Side-chain replacements in a minibinder against Prevotellaceae sigma-70

A tyrosine, flanked in its helix by another tyrosine and a leucine, marks the site addressed here on RNA polymerase subunit sigma-70 from Prevotellaceae. The surrounding surface is largely helical and mixes nonpolar side chains with glutamines, glutamates and arginines.

Target sequence: MTTETQRARTQTLLTEFSKGSDAAFAELYEMYVQPLYTYGLRMTHNEELLKDCIQEVFLKVYSKRSEQTDIKNFASYLVISMKNRLLDAFRHQSFCSDNEVECYAGRAADCDVEQGYLLIEDEQMQFQQVAALMQCLTPRQREAITLYYLEGRKYPEVCERMQMNYHSVRNLMHRGMLKLRESAGVLQTIQ

Starting binder sequence: MEDEYDESIKEKINKLKELLKENGLYEFLDRDSLLVFVIMFALYPGSTPEKIVELVKKIKKSQ

The binder has 63 residues in three helices, so all higher residue numbers belong to the target. In the starting model, helix 1 lies against target Tyr148, Tyr149 and Leu150, helix 2 covers Phe127, Val130, Met134 and Leu180, and helix 3 meets Glu123 and Phe127. Binding has not been measured, and every structure and outcome here is a computed prediction.

(1) The mutant combining Glu2Lys, Ile9Val and Leu34Gln ranks far lower than the starting design, which remains the running best. Charge reversal at position 2 removes a salt bridge to target Arg170, and the bridge from binder Asp32 to Arg142 also disappears. Val9 and Gln34 still touch Tyr149 and Leu150, respectively, so the lost charge pairs are a plausible cause.

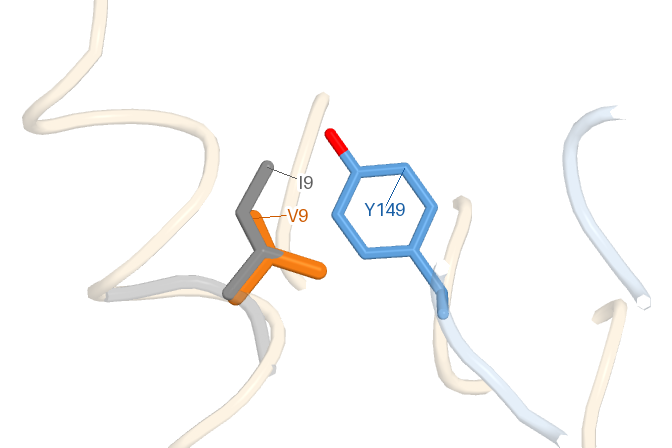
Ile9Val beside target Tyr149, with the old binder laid onto the new pose, the old side chain gray, the new one orange and target residues blue. Dashes in these pictures mark polar contacts in a single prediction; the text counts only contacts that most of the models share.

(2) Tyr5Asn, Lys10Arg, Met40Val and Leu43Phe together give a large predicted loss. The mutant cannot be placed reliably on the target. In the running best, Met40 spans target Glu123, Gln126, Phe127 and Val130, while Leu43 rests on Leu180 and Arg181. Valine may be too short for the first surface, or phenylalanine too bulky for the second.

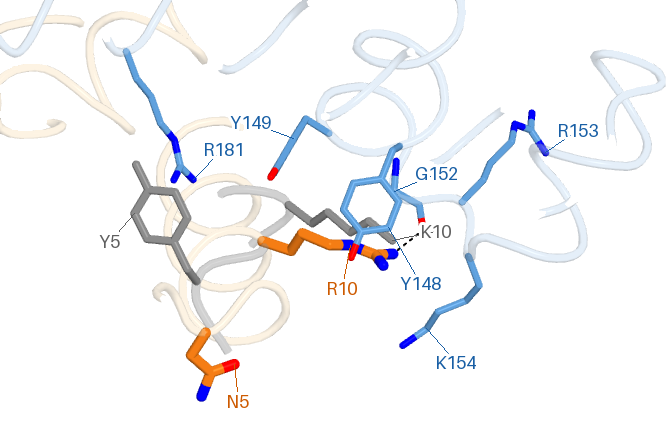
Lys10Arg and Tyr5Asn, with target Tyr148, Tyr149, Gly152 and Arg181.

(3) With Asp6Phe, Ile9Val and Val38Ile, the modelled interface deteriorates sharply. Asp6 in helix 1 hydrogen-bonds to target Tyr148 and Tyr149, whereas Phe6 bonds only through its backbone to Tyr149 and leans on Met177. Val9 stays on Tyr149, and Ile38 adds Ile145 to its contacts. Extra bulk near the tyrosines may be responsible.

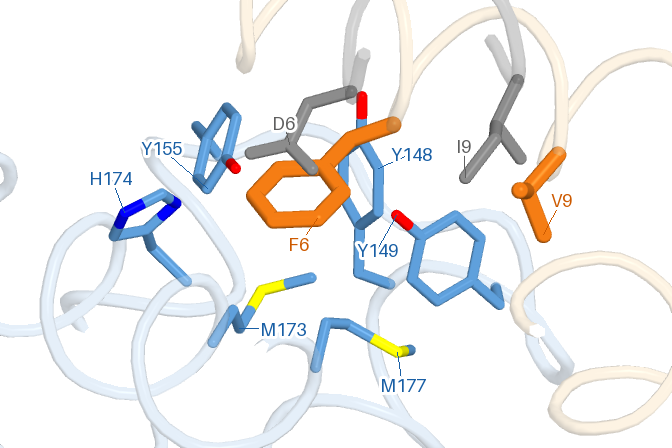
Asp6Phe and Ile9Val, with target Tyr148, Tyr149 and Met177.

(4) The set Asp6Ile, Lys10Thr, Ala42Val and Lys51Arg is computed to be unfavorable. Lys10 lies along both target tyrosines and hydrogen-bonds to the Arg153 backbone, a reach that threonine lacks. Ile6 gives up hydrogen bonds, and binder Arg31 and Asp32 lose their salt bridges. These losses apparently outweigh the new contact of Val42 with Tyr149, while Arg51 preserves the pairing with Glu123.

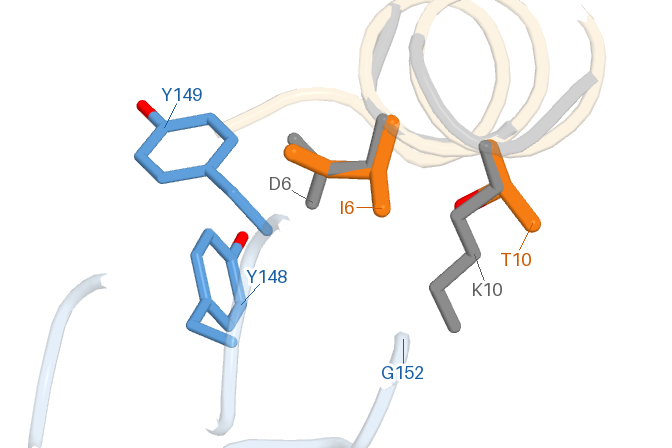
Asp6Ile and Lys10Thr near target Tyr148, Tyr149 and Gly152, with the old binder laid onto the new pose.

(5) A mutant carrying Met1Ser, Tyr5Glu and Val36Thr ranks higher and becomes the running best. Tyr5 only grazes target Arg181, but Glu5 forms a salt bridge with it, a possible source of the gain. Binder Lys58 also pairs with Glu121. Thr36, similar in shape to valine, keeps its place against Phe127, Val130, Ala131 and Met134, and Ser1 makes no lasting contact.

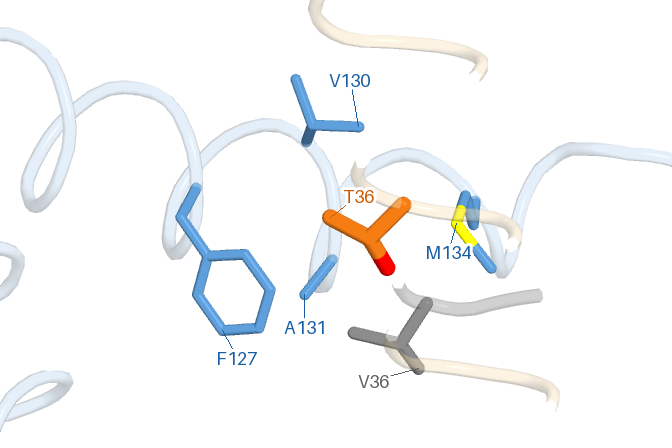
Val36Thr, with target Phe127, Val130, Ala131 and Met134.

(6) Phe37Leu, Met40Gln, Ala42Ile and Ile59Met yield a predicted gain, and all are carried forward. Gln40 lies against target Gln126 and Phe127 as methionine does, but its amide adds hydrogen bonds to Gln126 and the Glu123 backbone. Ile42 reaches Tyr149, and Met59 in helix 3 joins Leu37 on Phe127. Fuller coverage of these rings may offset the loss of the Glu5 salt bridge, although no single replacement can be credited.

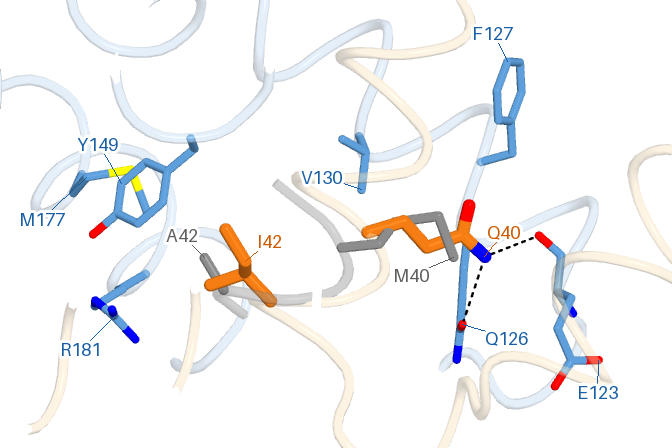
Met40Gln and Ala42Ile, with target Glu123, Gln126, Phe127 and Tyr149.

(7) Ile13Val, Asp32Glu and Gln40Met leave the ranking essentially unchanged and are not retained. Met40 trades the glutamine's hydrogen bonds for wider packing that includes target Val130. Glu32 keeps the bridge to Arg142, and Val13 almost loses Tyr149. New hydrogen bonds from binder Asp3 and Asp6 may compensate, but glutamine does not appear essential at position 40.

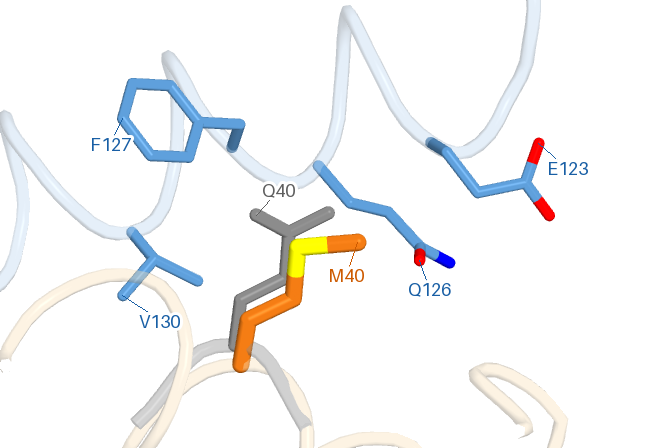
Gln40Met, with target Glu123, Gln126, Phe127 and Val130.

(8) The mutant with Asp6Asn, Lys10Glu and Leu35Asp is predicted to bind far worse. No dependable arrangement of the complex emerges. Leu35 in helix 2 normally sits against target Met134, Thr146 and Leu150, where burying a carboxylate would probably be costly. Glu10 also lacks the amine with which lysine can donate a hydrogen bond to the Arg153 backbone.

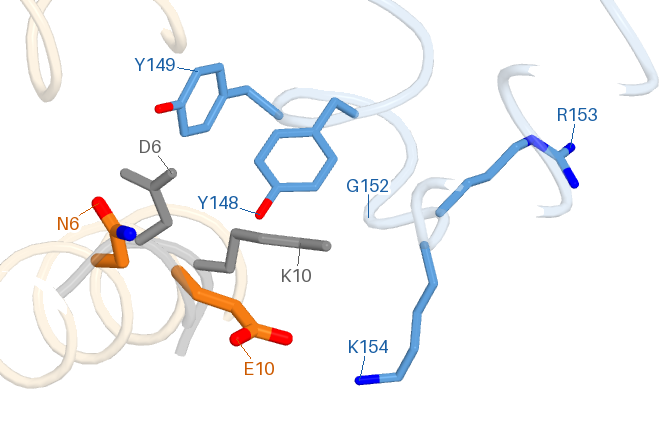
Lys10Glu and Asp6Asn near target Tyr148, Tyr149 and Arg153, with the mutant laid onto the earlier design's pose.

(9) Ile9Glu, Lys10Met and Val38Leu are computed to be about neutral, so the running best stands. Met10 still lies on both target tyrosines but loses the Arg153 hydrogen bond. Position 9, previously a marginal contact, now bonds to Tyr149 and pairs with Arg181, while Leu38 settles on Leu150. The gains and losses seem to cancel.

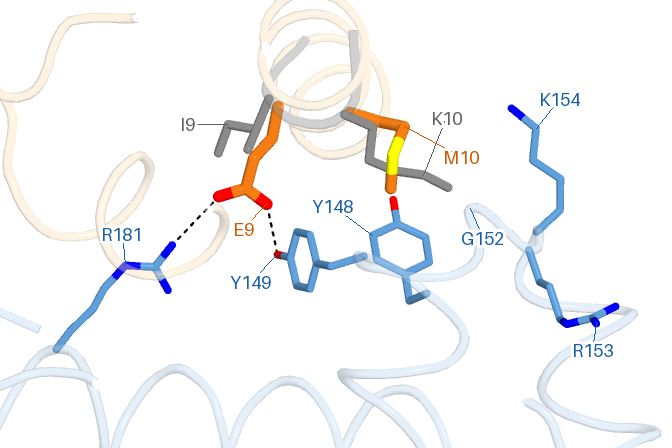
Lys10Met and Ile9Glu, with target Tyr148, Tyr149, Arg153 and Arg181.

(10) Arg31Val, Val38Phe, Tyr44Phe and Met59Asp produce a large predicted loss. Val31 cannot keep the salt bridge to target Glu151, and Phe44, in the loop after helix 2, lacks the hydroxyl for bonding to Gln129. Asp59 abandons Phe127, an unsuitable partner for a carboxylate. Any of these could contribute, and the contact of Phe38 with Leu150 does not rescue the mutant.

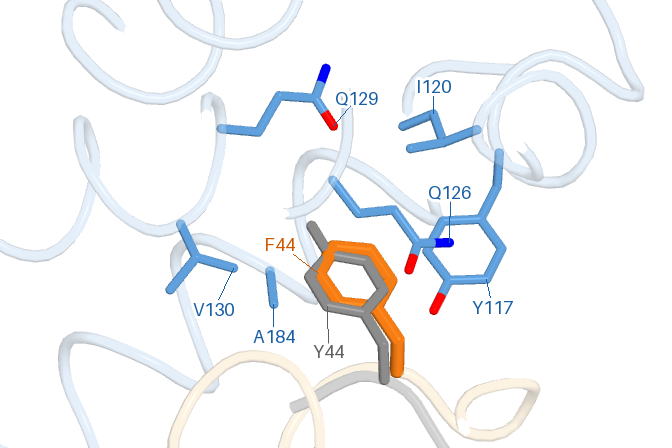
Tyr44Phe, with target Gln126, Gln129 and Val130.

(11) With Asp6Ala and Asn14Glu, the modelled interface improves, and this mutant becomes the running best. By this stage Asp6 touches target Tyr148 without hydrogen bonding, so alanine may supply that contact without the cost of desolvating a charge. Binder Glu7 gains a hydrogen bond to Tyr148, and Ile42 reaches Met177. Glu14 only brushes Leu150 and Gly152, though its share cannot be separated.

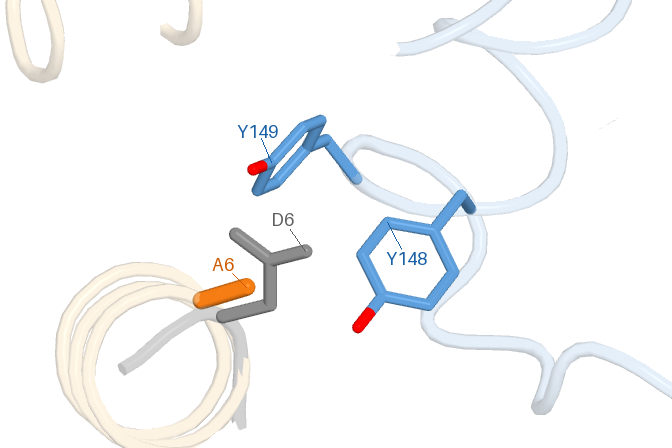
Asp6Ala beside target Tyr148 and Tyr149, with the old binder laid onto the new pose.

(12) The combination of Ile9Thr, Ser33His and Leu35Met ranks lower. Position 9 moves from target His45 to Tyr149, His33 meets Phe127, and Met35 exchanges Arg142 for Ile145 and Thr146. Binder Gln40 loses its hydrogen bond to Gln126, but the contacts do not clearly explain the result.

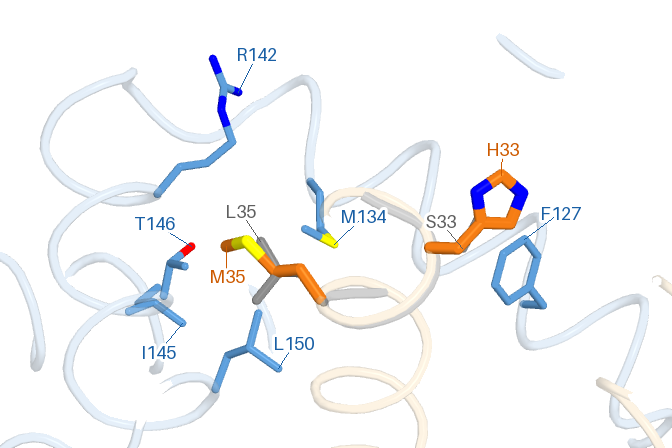
Leu35Met and Ser33His, with target Phe127, Met134, Arg142 and Leu150.

(13) Asp32Glu and Ser62Ala make no appreciable predicted difference and are not kept. Either acid at position 32 pairs with target Arg142, suggesting that charge matters more there than length. Position 62 in helix 3 has no stable partner in either design.

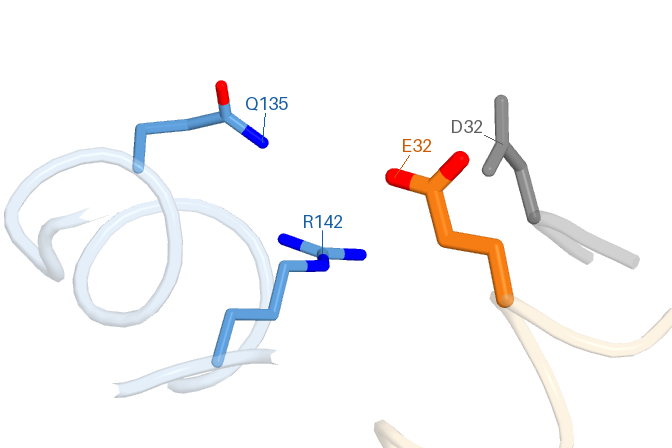
Asp32Glu, with target Gln135 and Arg142.

(14) Glu14Lys, Ser33Lys, Phe41Leu and Pro45Phe are together computed to be unfavorable. Binder Pro45 nestles against the target's Leu41, Arg42 and His45, whereas Phe45 holds no contact, and the other new side chains make little or none. The binder shifts, and helix 1 loses its links from Asp3 to Arg170 and from Glu7 to Tyr148. The rigid proline may help seat the loop.

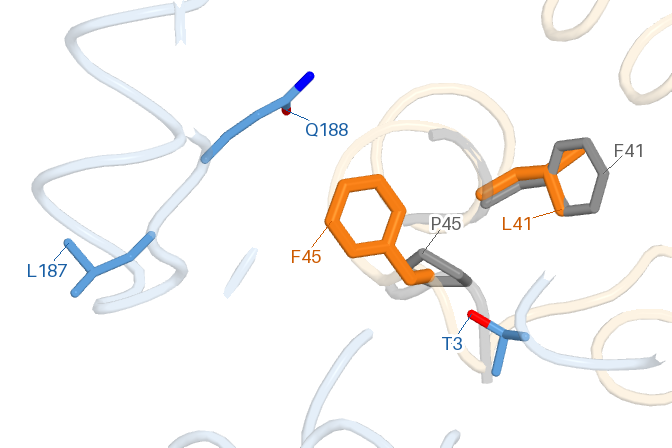
Pro45Phe and Phe41Leu with target Thr3, Leu187 and Gln188, the old binder laid onto the new pose.

(15) The mutant bearing Glu5Ala, Leu35Lys, Leu37Phe and Lys51Tyr ranks far lower. Lys35 loses the leucine's contacts with target Leu150 and Arg142, plausibly because a positive charge suits neither a nonpolar patch nor a neighboring arginine. Ala5 forfeits hydrogen bonds to the target's Thr44 and His45. Phe37 and Tyr51 still meet Phe127 and Glu123, respectively, but the binder as a whole moves.

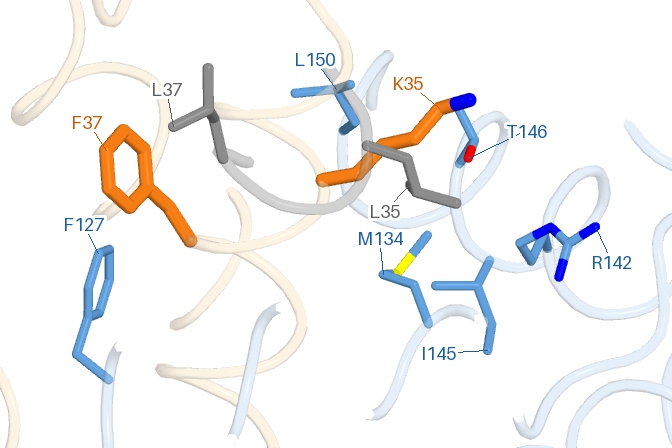
Leu35Lys and Leu37Phe, with target Phe127, Met134, Arg142 and Leu150.

(16) With Glu2Phe, Glu7Arg and Leu43Ile, the design is predicted to bind worse. Arg7 loses the hydrogen bond to target Tyr148. Ile43 keeps Arg181 but loses Leu180, perhaps because it branches closer to the backbone than leucine does, and binder Tyr44 and Ser47 shed contacts nearby. New packing of Phe2 against Arg170, Met173 and His174 apparently does not compensate.

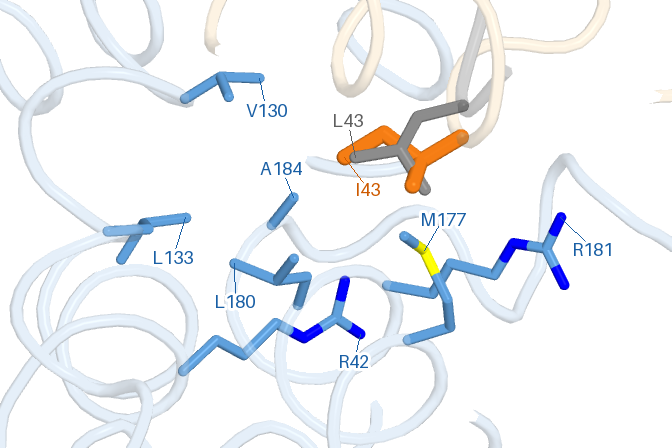
Leu43Ile, with target Val130, Met177, Leu180 and Arg181.

The best design overall is mutant 11, which ranks far higher than the start and has a confidently predicted interface. It carries Met1Ser, Tyr5Glu, Asp6Ala, Asn14Glu, Val36Thr, Phe37Leu, Met40Gln, Ala42Ile and Ile59Met.

Final binder sequence: SEDEEAESIKEKIEKLKELLKENGLYEFLDRDSLLTLVIQFILYPGSTPEKIVELVKKMKKSQ

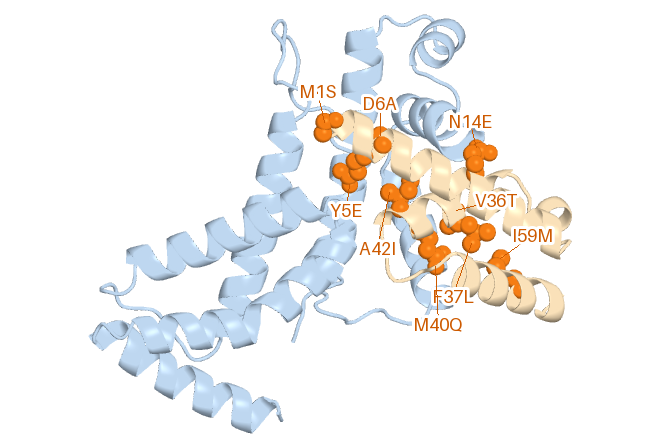
The whole final complex, with the target pale blue, the binder pale orange and side chains that differ from the start as orange spheres.

The predictions favor a mostly aliphatic face on binder helix 2: Leu35 against target Met134 and Leu150, Ile39 and Leu43 against Leu180, and Ile42 against Tyr149 and Met177. Target Phe127 is surrounded by binder Thr36, Leu37, Leu55, Met59 and a long, uncharged residue at position 40, either glutamine or methionine. Beside the target's tyrosine pair, the favored helix 1 has a small residue at 6, a hydrogen-bonding glutamate at 7 and a long side chain such as lysine at 10.

At the rim, the predictions favor an acid at 32 for target Arg142, arginine at 31 for Glu151, and acids early in helix 1 for the target's Arg170, Thr44 and His45, with binder Tyr44 and Pro45 kept in the loop. They disfavor either charge at 35, bulky nonpolar residues at 6, and removal of these rim contacts. Because every mutant combines several replacements, each of these positional preferences remains an inference.